# Antibody Fv variants against a blue copper domain protein

The target was a blue (type 1) copper domain-containing protein from Bacteroidota.

Target sequence: MKKIILLTVLLFLSCSSDSSDDGYGQYDNGDSYNNSSDSGYPVSVSPNGMSDYMLSGKDRNGNISGNDPQIEFKVGDKISFTVSSSGHPFYLKTKASVGTADIIMGISNNGTSSGKISWTPTQAGTFYYQCSLHADMSGMIVITD

Starting Fv, numbered sequentially along each chain: VH: QVQLVQSGAEVKKPGSSVKVSCKASGGFFFTSAISWVRQAPGQGLEWMGWIRPTHGKTNYAQKFQGRVIITADESSNTAYMELNSLKSEDTAVYYCAKKKKGQSPDPNAPSSGGLDIWGQGTMVTVSS VL: DIVLTQTPLSLPVSLGDQASISCRSSQSLLDSEGITYLHWYLQKPGQSPKLLIYKVSNRASGVPDRFSGSGSGTDFTLKISRVEAEDLGVYFCSQGNVETPWTFGAGTKLELK

This is the structural model for those sequences.
Amino acid sequence: MKKIILLTVLLFLSCSSDSSDDGYGQYDNGDSYNNSSDSGYPVSVSPNGMSDYMLSGKDRNGNISGNDPQIEFKVGDKISFTVSSSGHPFYLKTKASVGTADIIMGISNNGTSSGKISWTPTQAGTFYYQCSLHADMSGMIVITD
Amino acid sequence: QVQLVQSGAEVKKPGSSVKVSCKASGGFFFTSAISWVRQAPGQGLEWMGWIRPTHGKTNYAQKFQGRVIITADESSNTAYMELNSLKSEDTAVYYCAKKKKGQSPDPNAPSSGGLDIWGQGTMVTVSS
Amino acid sequence: DIVLTQTPLSLPVSLGDQASISCRSSQSLLDSEGITYLHWYLQKPGQSPKLLIYKVSNRASGVPDRFSGSGSGTDFTLKISRVEAEDLGVYFCSQGNVETPWTFGAGTKLELK
Repeated sequence: MKKIILLTVLLFLSCSSDSSDDGYGQYDNGDSYNNSSDSGYPVSVSPNGMSDYMLSGKDRNGNISGNDPQIEFKVGDKISFTVSSSGHPFYLKTKASVGTADIIMGISNNGTSSGKISWTPTQAGTFYYQCSLHADMSGMIVITD
Repeated sequence: QVQLVQSGAEVKKPGSSVKVSCKASGGFFFTSAISWVRQAPGQGLEWMGWIRPTHGKTNYAQKFQGRVIITADESSNTAYMELNSLKSEDTAVYYCAKKKKGQSPDPNAPSSGGLDIWGQGTMVTVSS
Repeated sequence: DIVLTQTPLSLPVSLGDQASISCRSSQSLLDSEGITYLHWYLQKPGQSPKLLIYKVSNRASGVPDRFSGSGSGTDFTLKISRVEAEDLGVYFCSQGNVETPWTFGAGTKLELK
């Protein structure tokens, strides 16, 4: 076993404790994103073998964590995926199937295995994150109006 | 929490077909494979095949290739297993099973990779 | 298909005994990412199988620490350090991931002497 990516992702969560101002990407469930610049929804992505993506971060229902969780946002939400999943290209897609068909268009770095994907959905619907190589590495993204 | 609820017991004649249903309750969508496993009376577990419901891909055990059809209906959260040309040796309890997905209370605990969730089983009796 | 051979097929015990069940695979179960998808299930009478041990040595949620799994390659073992009445039933090893066909061992019945 040579992939111990999970521990690295967890270290970055502790660095976001700044409470002062919009200069930092503060992630908060309170008044700060009603009154100040919205820092968005950070989501960390790592692999669990060929079985799952492990996600952590925040969506409209609160904290997310675990294997291939369903994640939920609204049209206009700014979502940032930080992907550390070498060997497992992470695609945002309209269908949960392997390969590179049905990708959501207009998203830079869509399909990266290492790096950041930024997405601001423009349509409500059901979408998916999906590895292009491993069918079971997939989960639902629900976008509401 | 997710449960798999299967259709009721069936008695069939040799040469006929059976179709067993497996419904997921709790609002969970099928982004992982649904497996079918059977167990003849007093015997072990025998994997029959799986389906990935979101794109309909199937994989069948060689023994059942040509006799089994596994399907899924995402709108009803239901998978189906149809076994054709029934013989007396097909008398068994038929299970659906899947791996668990979703929130983990321990973010460092990996997915099992195994069949975490099992239906209650459906007895199919093939007799003349 | 990968064949899993369990021994013994029947294991009579007294409560409090140690128990050991073997599962041998016809080929190595180590995958290209260094993961071994060898699992153990317990089926109690009249019940569906329940996942007990996954990926060789990891206990599923709620499984007591008297259960342990070990092995590599083609040879795997399930051990129960002190058998309790709730442990009686049939134990199955299995192999499979989402990319390959699944197979099960024939089962080992753990029963009272």

All structures and outcomes here were computed predictions, with nothing measured at the bench.

## 1. Heavy-chain Ala109→Phe and light-chain Ile35→Pro

Heavy-chain Ala109 (CDR-H3) grazed target Met54 and Asn67, and light-chain Ile35 (CDR-L1) grazed target Gly49. The substitutions were predicted to destabilize the complex and were dropped. No reliable binding mode emerged to show which was responsible.

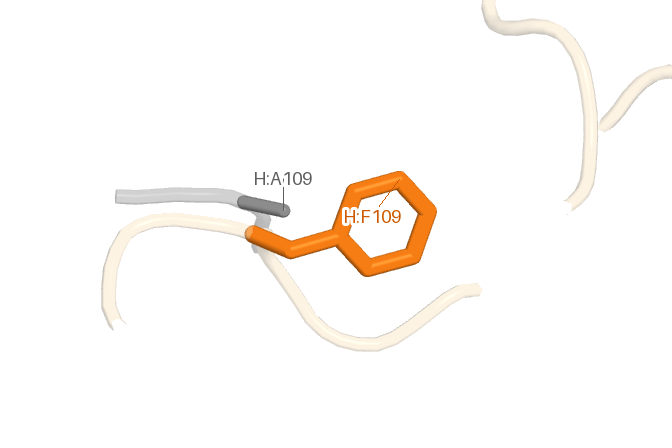
Heavy-chain Ala109→Phe, with the old side chain gray and the new one orange; target residues, otherwise blue, are too distant to appear. Dashes in these pictures mark polar contacts in a single prediction; a bond that most other predictions lack is treated as absent in the text.

## 2. Light-chain Glu33→Met and Asn97→Tyr

Light-chain Glu33 (CDR-L1) lightly contacted target Gly49, Met50 and His88, while light-chain Asn97 (CDR-L3) brushed the same methionine. Predicted affinity decreased, so the starting design stayed. The variant's placement was uncertain, leaving the loss unexplained.

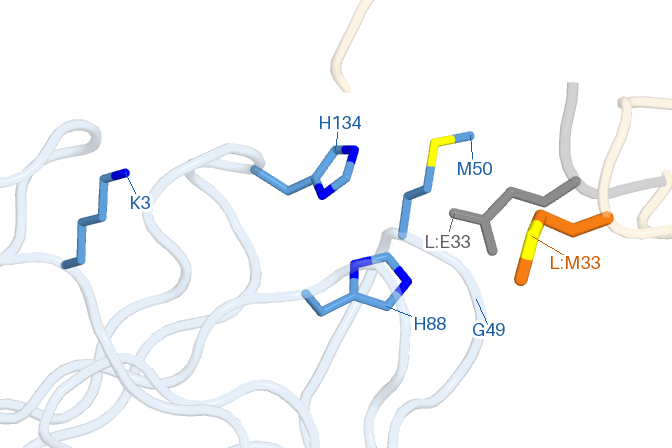
Light-chain Glu33→Met near target Gly49, Met50 and His88.

## 3. Heavy-chain Ser32→Asn and light-chain Glu99→Asp

Heavy-chain Ser32 (CDR-H1) just reached target Asp136, and light-chain Glu99 (CDR-L3) skimmed target His134 and Ala135. Predicted affinity was essentially unchanged, and neither substitution was kept. Both new residues retained those faint contacts, consistent with their similar chemistry. Elsewhere, heavy-chain Phe30 and Pro107 settled against target Met140 and Ser65, respectively, without net benefit.

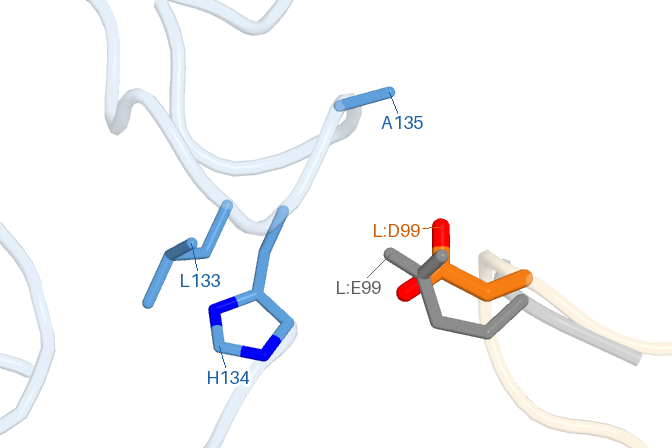
Light-chain Glu99→Asp beside target Leu133, His134 and Ala135, with the old binder overlaid on the new pose.

## 4. Heavy-chain Ser32→Arg

Heavy-chain Ser32, at the edge of target Asp136, was next replaced alone. The result was a predicted loss, and serine stayed. No dependable pose was found. Although arginine can pair with aspartate, it may have been too large here.

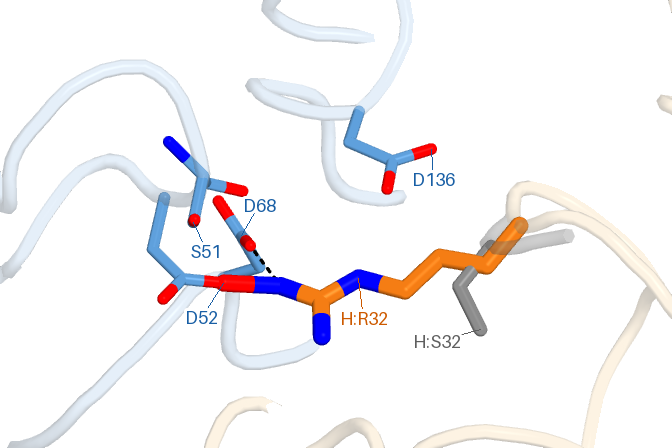
Heavy-chain Ser32→Arg with target Ser51, Asp52, Asp68 and Asp136.

## 5. Heavy-chain Phe29→Leu and Ser32→Trp

In CDR-H1, heavy-chain Phe29 had no lasting target contact, and Ser32 only brushed target Asp136. This variant was expected to be a much weaker binder and was discarded. It could not be placed reliably. Crowding at position 32 would fit the asparagine and arginine results, though removing Phe29 might also have disturbed the loop.

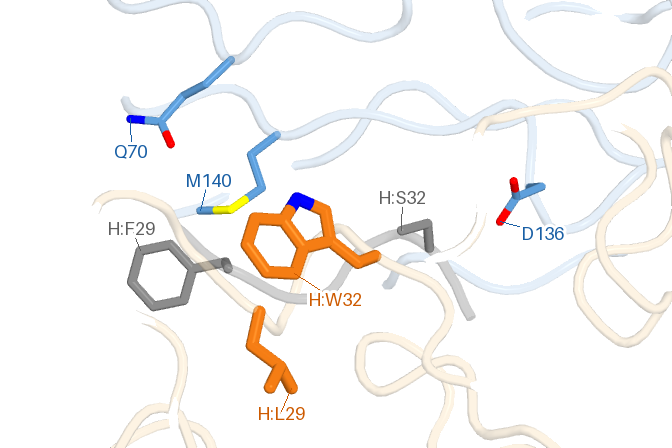
Heavy-chain Phe29→Leu and Ser32→Trp overlaid on the earlier pose, with target Gln70, Asp136 and Met140.

## 6. Heavy-chain Lys99→Leu

Heavy-chain Lys99 (CDR-H3) formed salt bridges with target Asp52 and Asp136 and hydrogen-bonded to the backbone of target Ser51. Predicted affinity decreased sharply, so lysine was retained. No well-defined complex remained. Leucine's side chain offers neither charge nor a hydrogen-bond donor, which probably left this acidic patch unsatisfied.

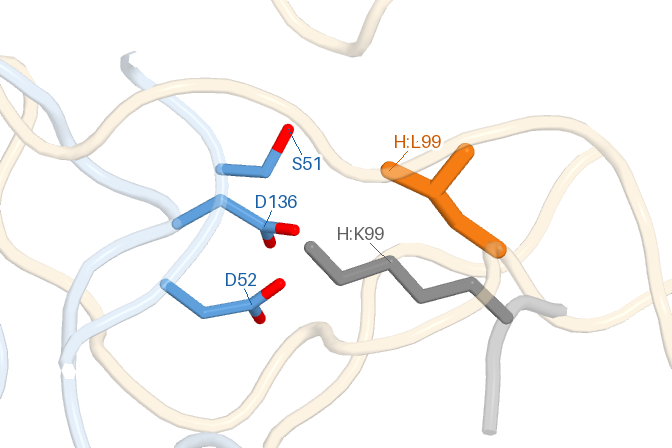
Heavy-chain Lys99→Leu overlaid on the earlier pose, with target Ser51, Asp52 and Asp136.

## 7. Light-chain Ile35→Tyr

Light-chain Ile35 made only glancing contact with target Gly49. Tyrosine left predicted affinity about level and was not adopted. It rested against that glycine and hydrogen-bonded to its backbone, perhaps merely replacing a bond to water.

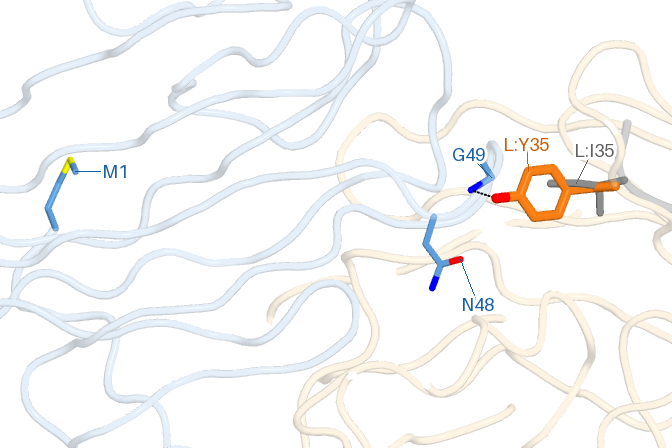
Light-chain Ile35→Tyr near target Met1, Asn48 and Gly49.

## 8. Heavy-chain Phe30→Gln and Arg52→Phe

Heavy-chain Phe30 (CDR-H1) had no consistent target partner, while heavy-chain Arg52 (CDR-H2) lay against target Ala135. Together the substitutions were predicted to stabilize the complex, making this the best design so far.

Gln30 grazed target Ala96, Tyr128 and Met140, and Phe52 covered target Ala135 and Asp136. Heavy-chain Lys101 also gained a salt bridge to that aspartate. A flat ring may have fitted this surface better than flexible arginine, but neither substitution was tested alone.

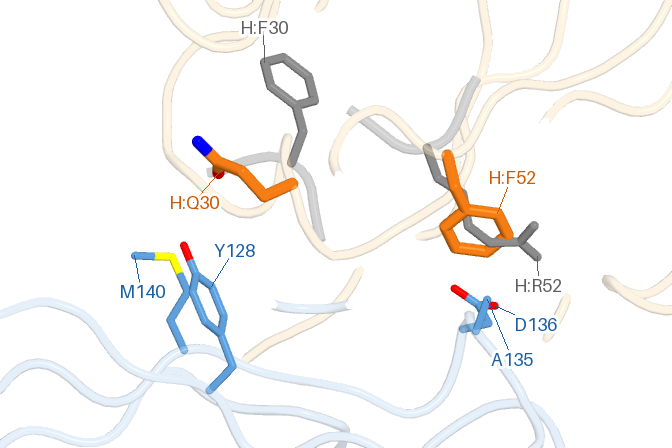
Heavy-chain Phe30→Gln and Arg52→Phe with target Tyr128, Ala135, Asp136 and Met140.

## 9. Heavy-chain Thr54→Leu and light-chain Val98→Lys

Heavy-chain Thr54 (CDR-H2) sat against target Ala96, and light-chain Val98 (CDR-L3) against target Asp136. A large predicted loss followed, and both substitutions were dropped. No trustworthy pose was available to explain it. Leucine may have been too long, or lysine may have crowded an aspartate already paired with heavy-chain Lys99 and Lys101.

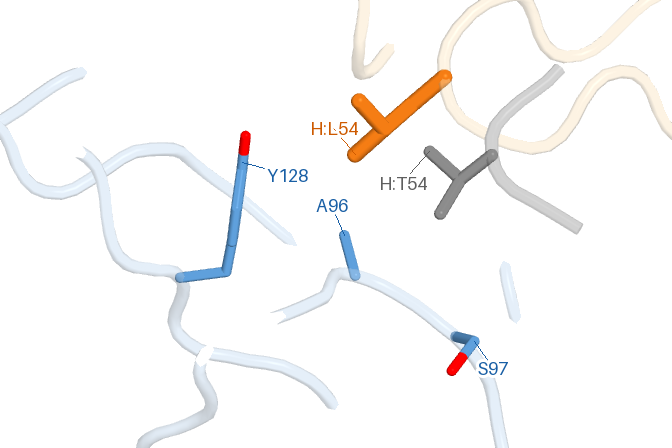
Heavy-chain Thr54→Leu near target Ala96, Ser97 and Tyr128.

## 10. Heavy-chain Gln103→His

Heavy-chain Gln103 (CDR-H3) hydrogen-bonded to the backbone of target Ser65. Predicted affinity increased, and histidine joined the best design so far. It nestled against target Ile64 and Pro69 and bonded to the backbone of target Gln70. Its ring probably helped by combining a packing surface with polar nitrogens.

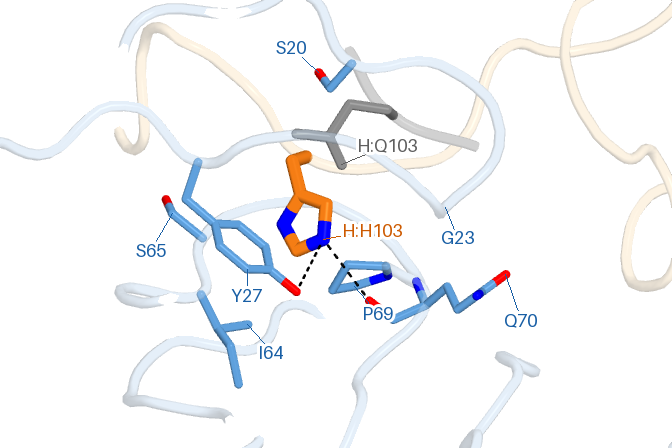
Heavy-chain Gln103→His among target Ile64, Ser65, Pro69 and Gln70.

## 11. Heavy-chain Gly102→Asp

Heavy-chain Gly102 (CDR-H3) was hydrogen-bonded, backbone to backbone, with Asn67 in a target strand. Aspartate was predicted to destabilize the complex severely and was rejected.

It found no stable contact, and the binder shifted. Heavy-chain His55, His103 and Ser104 lost hydrogen bonds to the target backbone at Ala96, Gln70 and Ser65, respectively. The close approach to the strand likely left no room for a side chain.

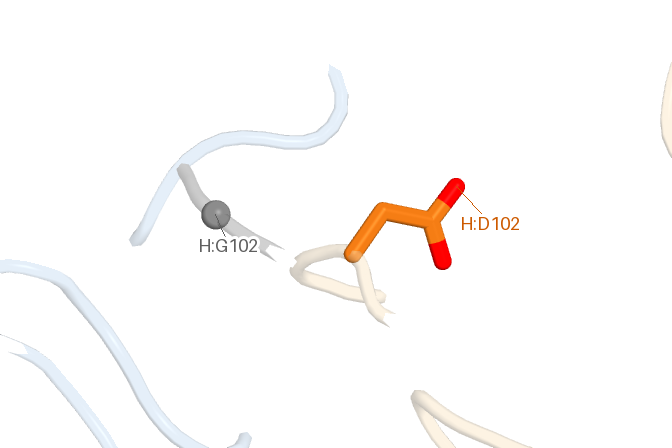
Heavy-chain Gly102→Asp, with the old binder overlaid on the new pose and no target residue near enough to draw.

## 12. Heavy-chain Thr54→Val and Pro110→Phe

In the best design so far, heavy-chain Thr54 touched target Ala96 and hydrogen-bonded to its backbone, while heavy-chain Pro110 (CDR-H3) skimmed target Asn48 and Asn67. The variant was expected to be a stronger binder, and both substitutions were carried forward.

Val54 gave up the hydrogen bond but pressed against target Ala96 and Tyr128, whereas Phe110 only brushed target Asn67. The pose shifted, and heavy-chain Ser112 gained hydrogen bonds to target Asn48, Ser51 and Asp52. Heavy-chain Ser111 lost its contacts with target Asp52 and Asn67, as did light-chain Glu33 with target Gly49. Valine, nonpolar but shorter than leucine, may have suited its site, though the CDR-H3 rearrangement could equally explain the gain.

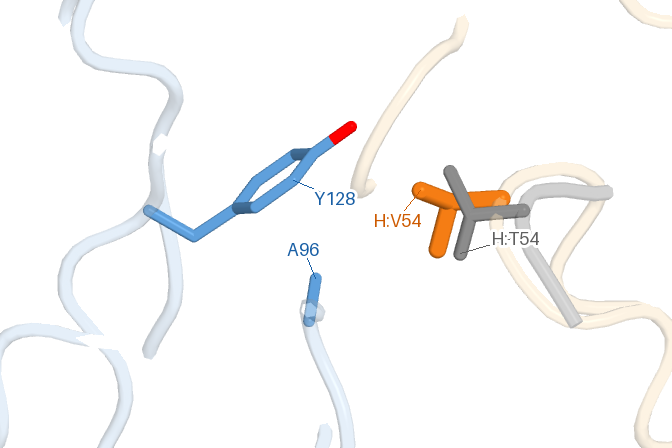
Heavy-chain Thr54→Val beside target Ala96 and Tyr128, with the old binder overlaid on the new pose.

## 13. Heavy-chain Gly102→Ser

Heavy-chain Gly102 still held its backbone bond to target Asn67. With serine, predicted affinity decreased steeply, so glycine stayed. No convincing binding mode was found. Alongside the aspartate result, this suggested that side-chain bulk or restricted backbone geometry mattered more than charge.

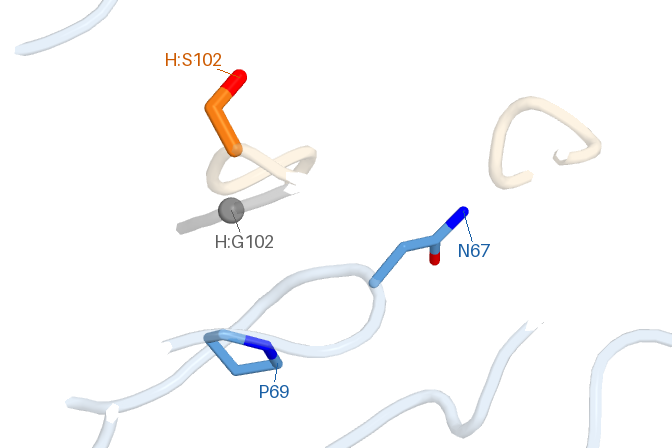
Heavy-chain Gly102→Ser overlaid on the earlier pose, with target Asn67 and Pro69.

## 14. Heavy-chain Lys99→Arg and His103→Phe

Heavy-chain Lys99 still engaged target Ser51, Asp52 and Asp136. Heavy-chain His103 now lay against target Ile64 and Ser65, hydrogen-bonding to the target backbone at Asn63 and Ser65. The pair produced a large predicted loss and was not kept.

Arg99 preserved lysine's contacts and added a salt bridge to target Asp68, but Phe103 merely grazed target Ser65. The binder moved, and heavy-chain Thr31 and Ser104 lost hydrogen bonds to target Ser138 and Ser65, respectively. Losing histidine's nitrogens was a plausible cause, although arginine's bulk could have contributed.

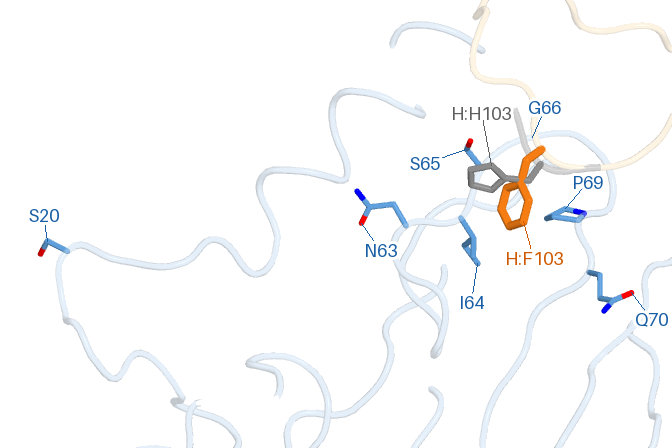
Heavy-chain His103→Phe near target Asn63, Ile64, Ser65 and Pro69.

## The final design and what the predictions favored

Variant 12 was best overall and was expected to be a much stronger binder than the starting design. It carried heavy-chain Phe30→Gln, Arg52→Phe, Thr54→Val, Gln103→His and Pro110→Phe.

Final sequence: VH: QVQLVQSGAEVKKPGSSVKVSCKASGGFFQTSAISWVRQAPGQGLEWMGWIFPVHGKTNYAQKFQGRVIITADESSNTAYMELNSLKSEDTAVYYCAKKKKGHSPDPNAFSSGGLDIWGQGTMVTVSS VL: DIVLTQTPLSLPVSLGDQASISCRSSQSLLDSEGITYLHWYLQKPGQSPKLLIYKVSNRASGVPDRFSGSGSGTDFTLKISRVEAEDLGVYFCSQGNVETPWTFGAGTKLELK

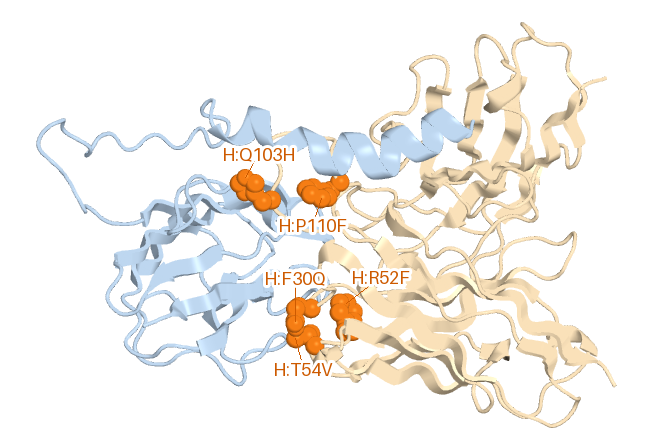
The final complex, with the target pale blue, the binder pale orange and side chains differing from the start as orange spheres.

The predictions favored an interface built around CDR-H3. Heavy-chain Lys99 and Lys101 supplied positive charge to target Asp52, Asp68 and Asp136. Along target residues 63–67, the preference was for glycine at heavy-chain 102 and a hydrogen-bonding ring at 103, with backbone pairing continuing through Ser104.

In CDR-H2, the best design placed an aromatic ring at 52 over target Ala135 and a compact nonpolar residue at 54 against target Ala96 and Tyr128, though each arrived with another substitution. Light-chain Tyr37 and Val98 added contacts with target Met50 and Asp136, respectively, but no variant with light-chain changes brought a predicted gain.

The predictions argued most clearly against a side chain at heavy-chain 102, loss of charge at 99 and large residues at 32. Leucine at heavy-chain 54, phenylalanine at heavy-chain 103 and lysine at light-chain 98 also looked unfavorable, but were only tested in pairs.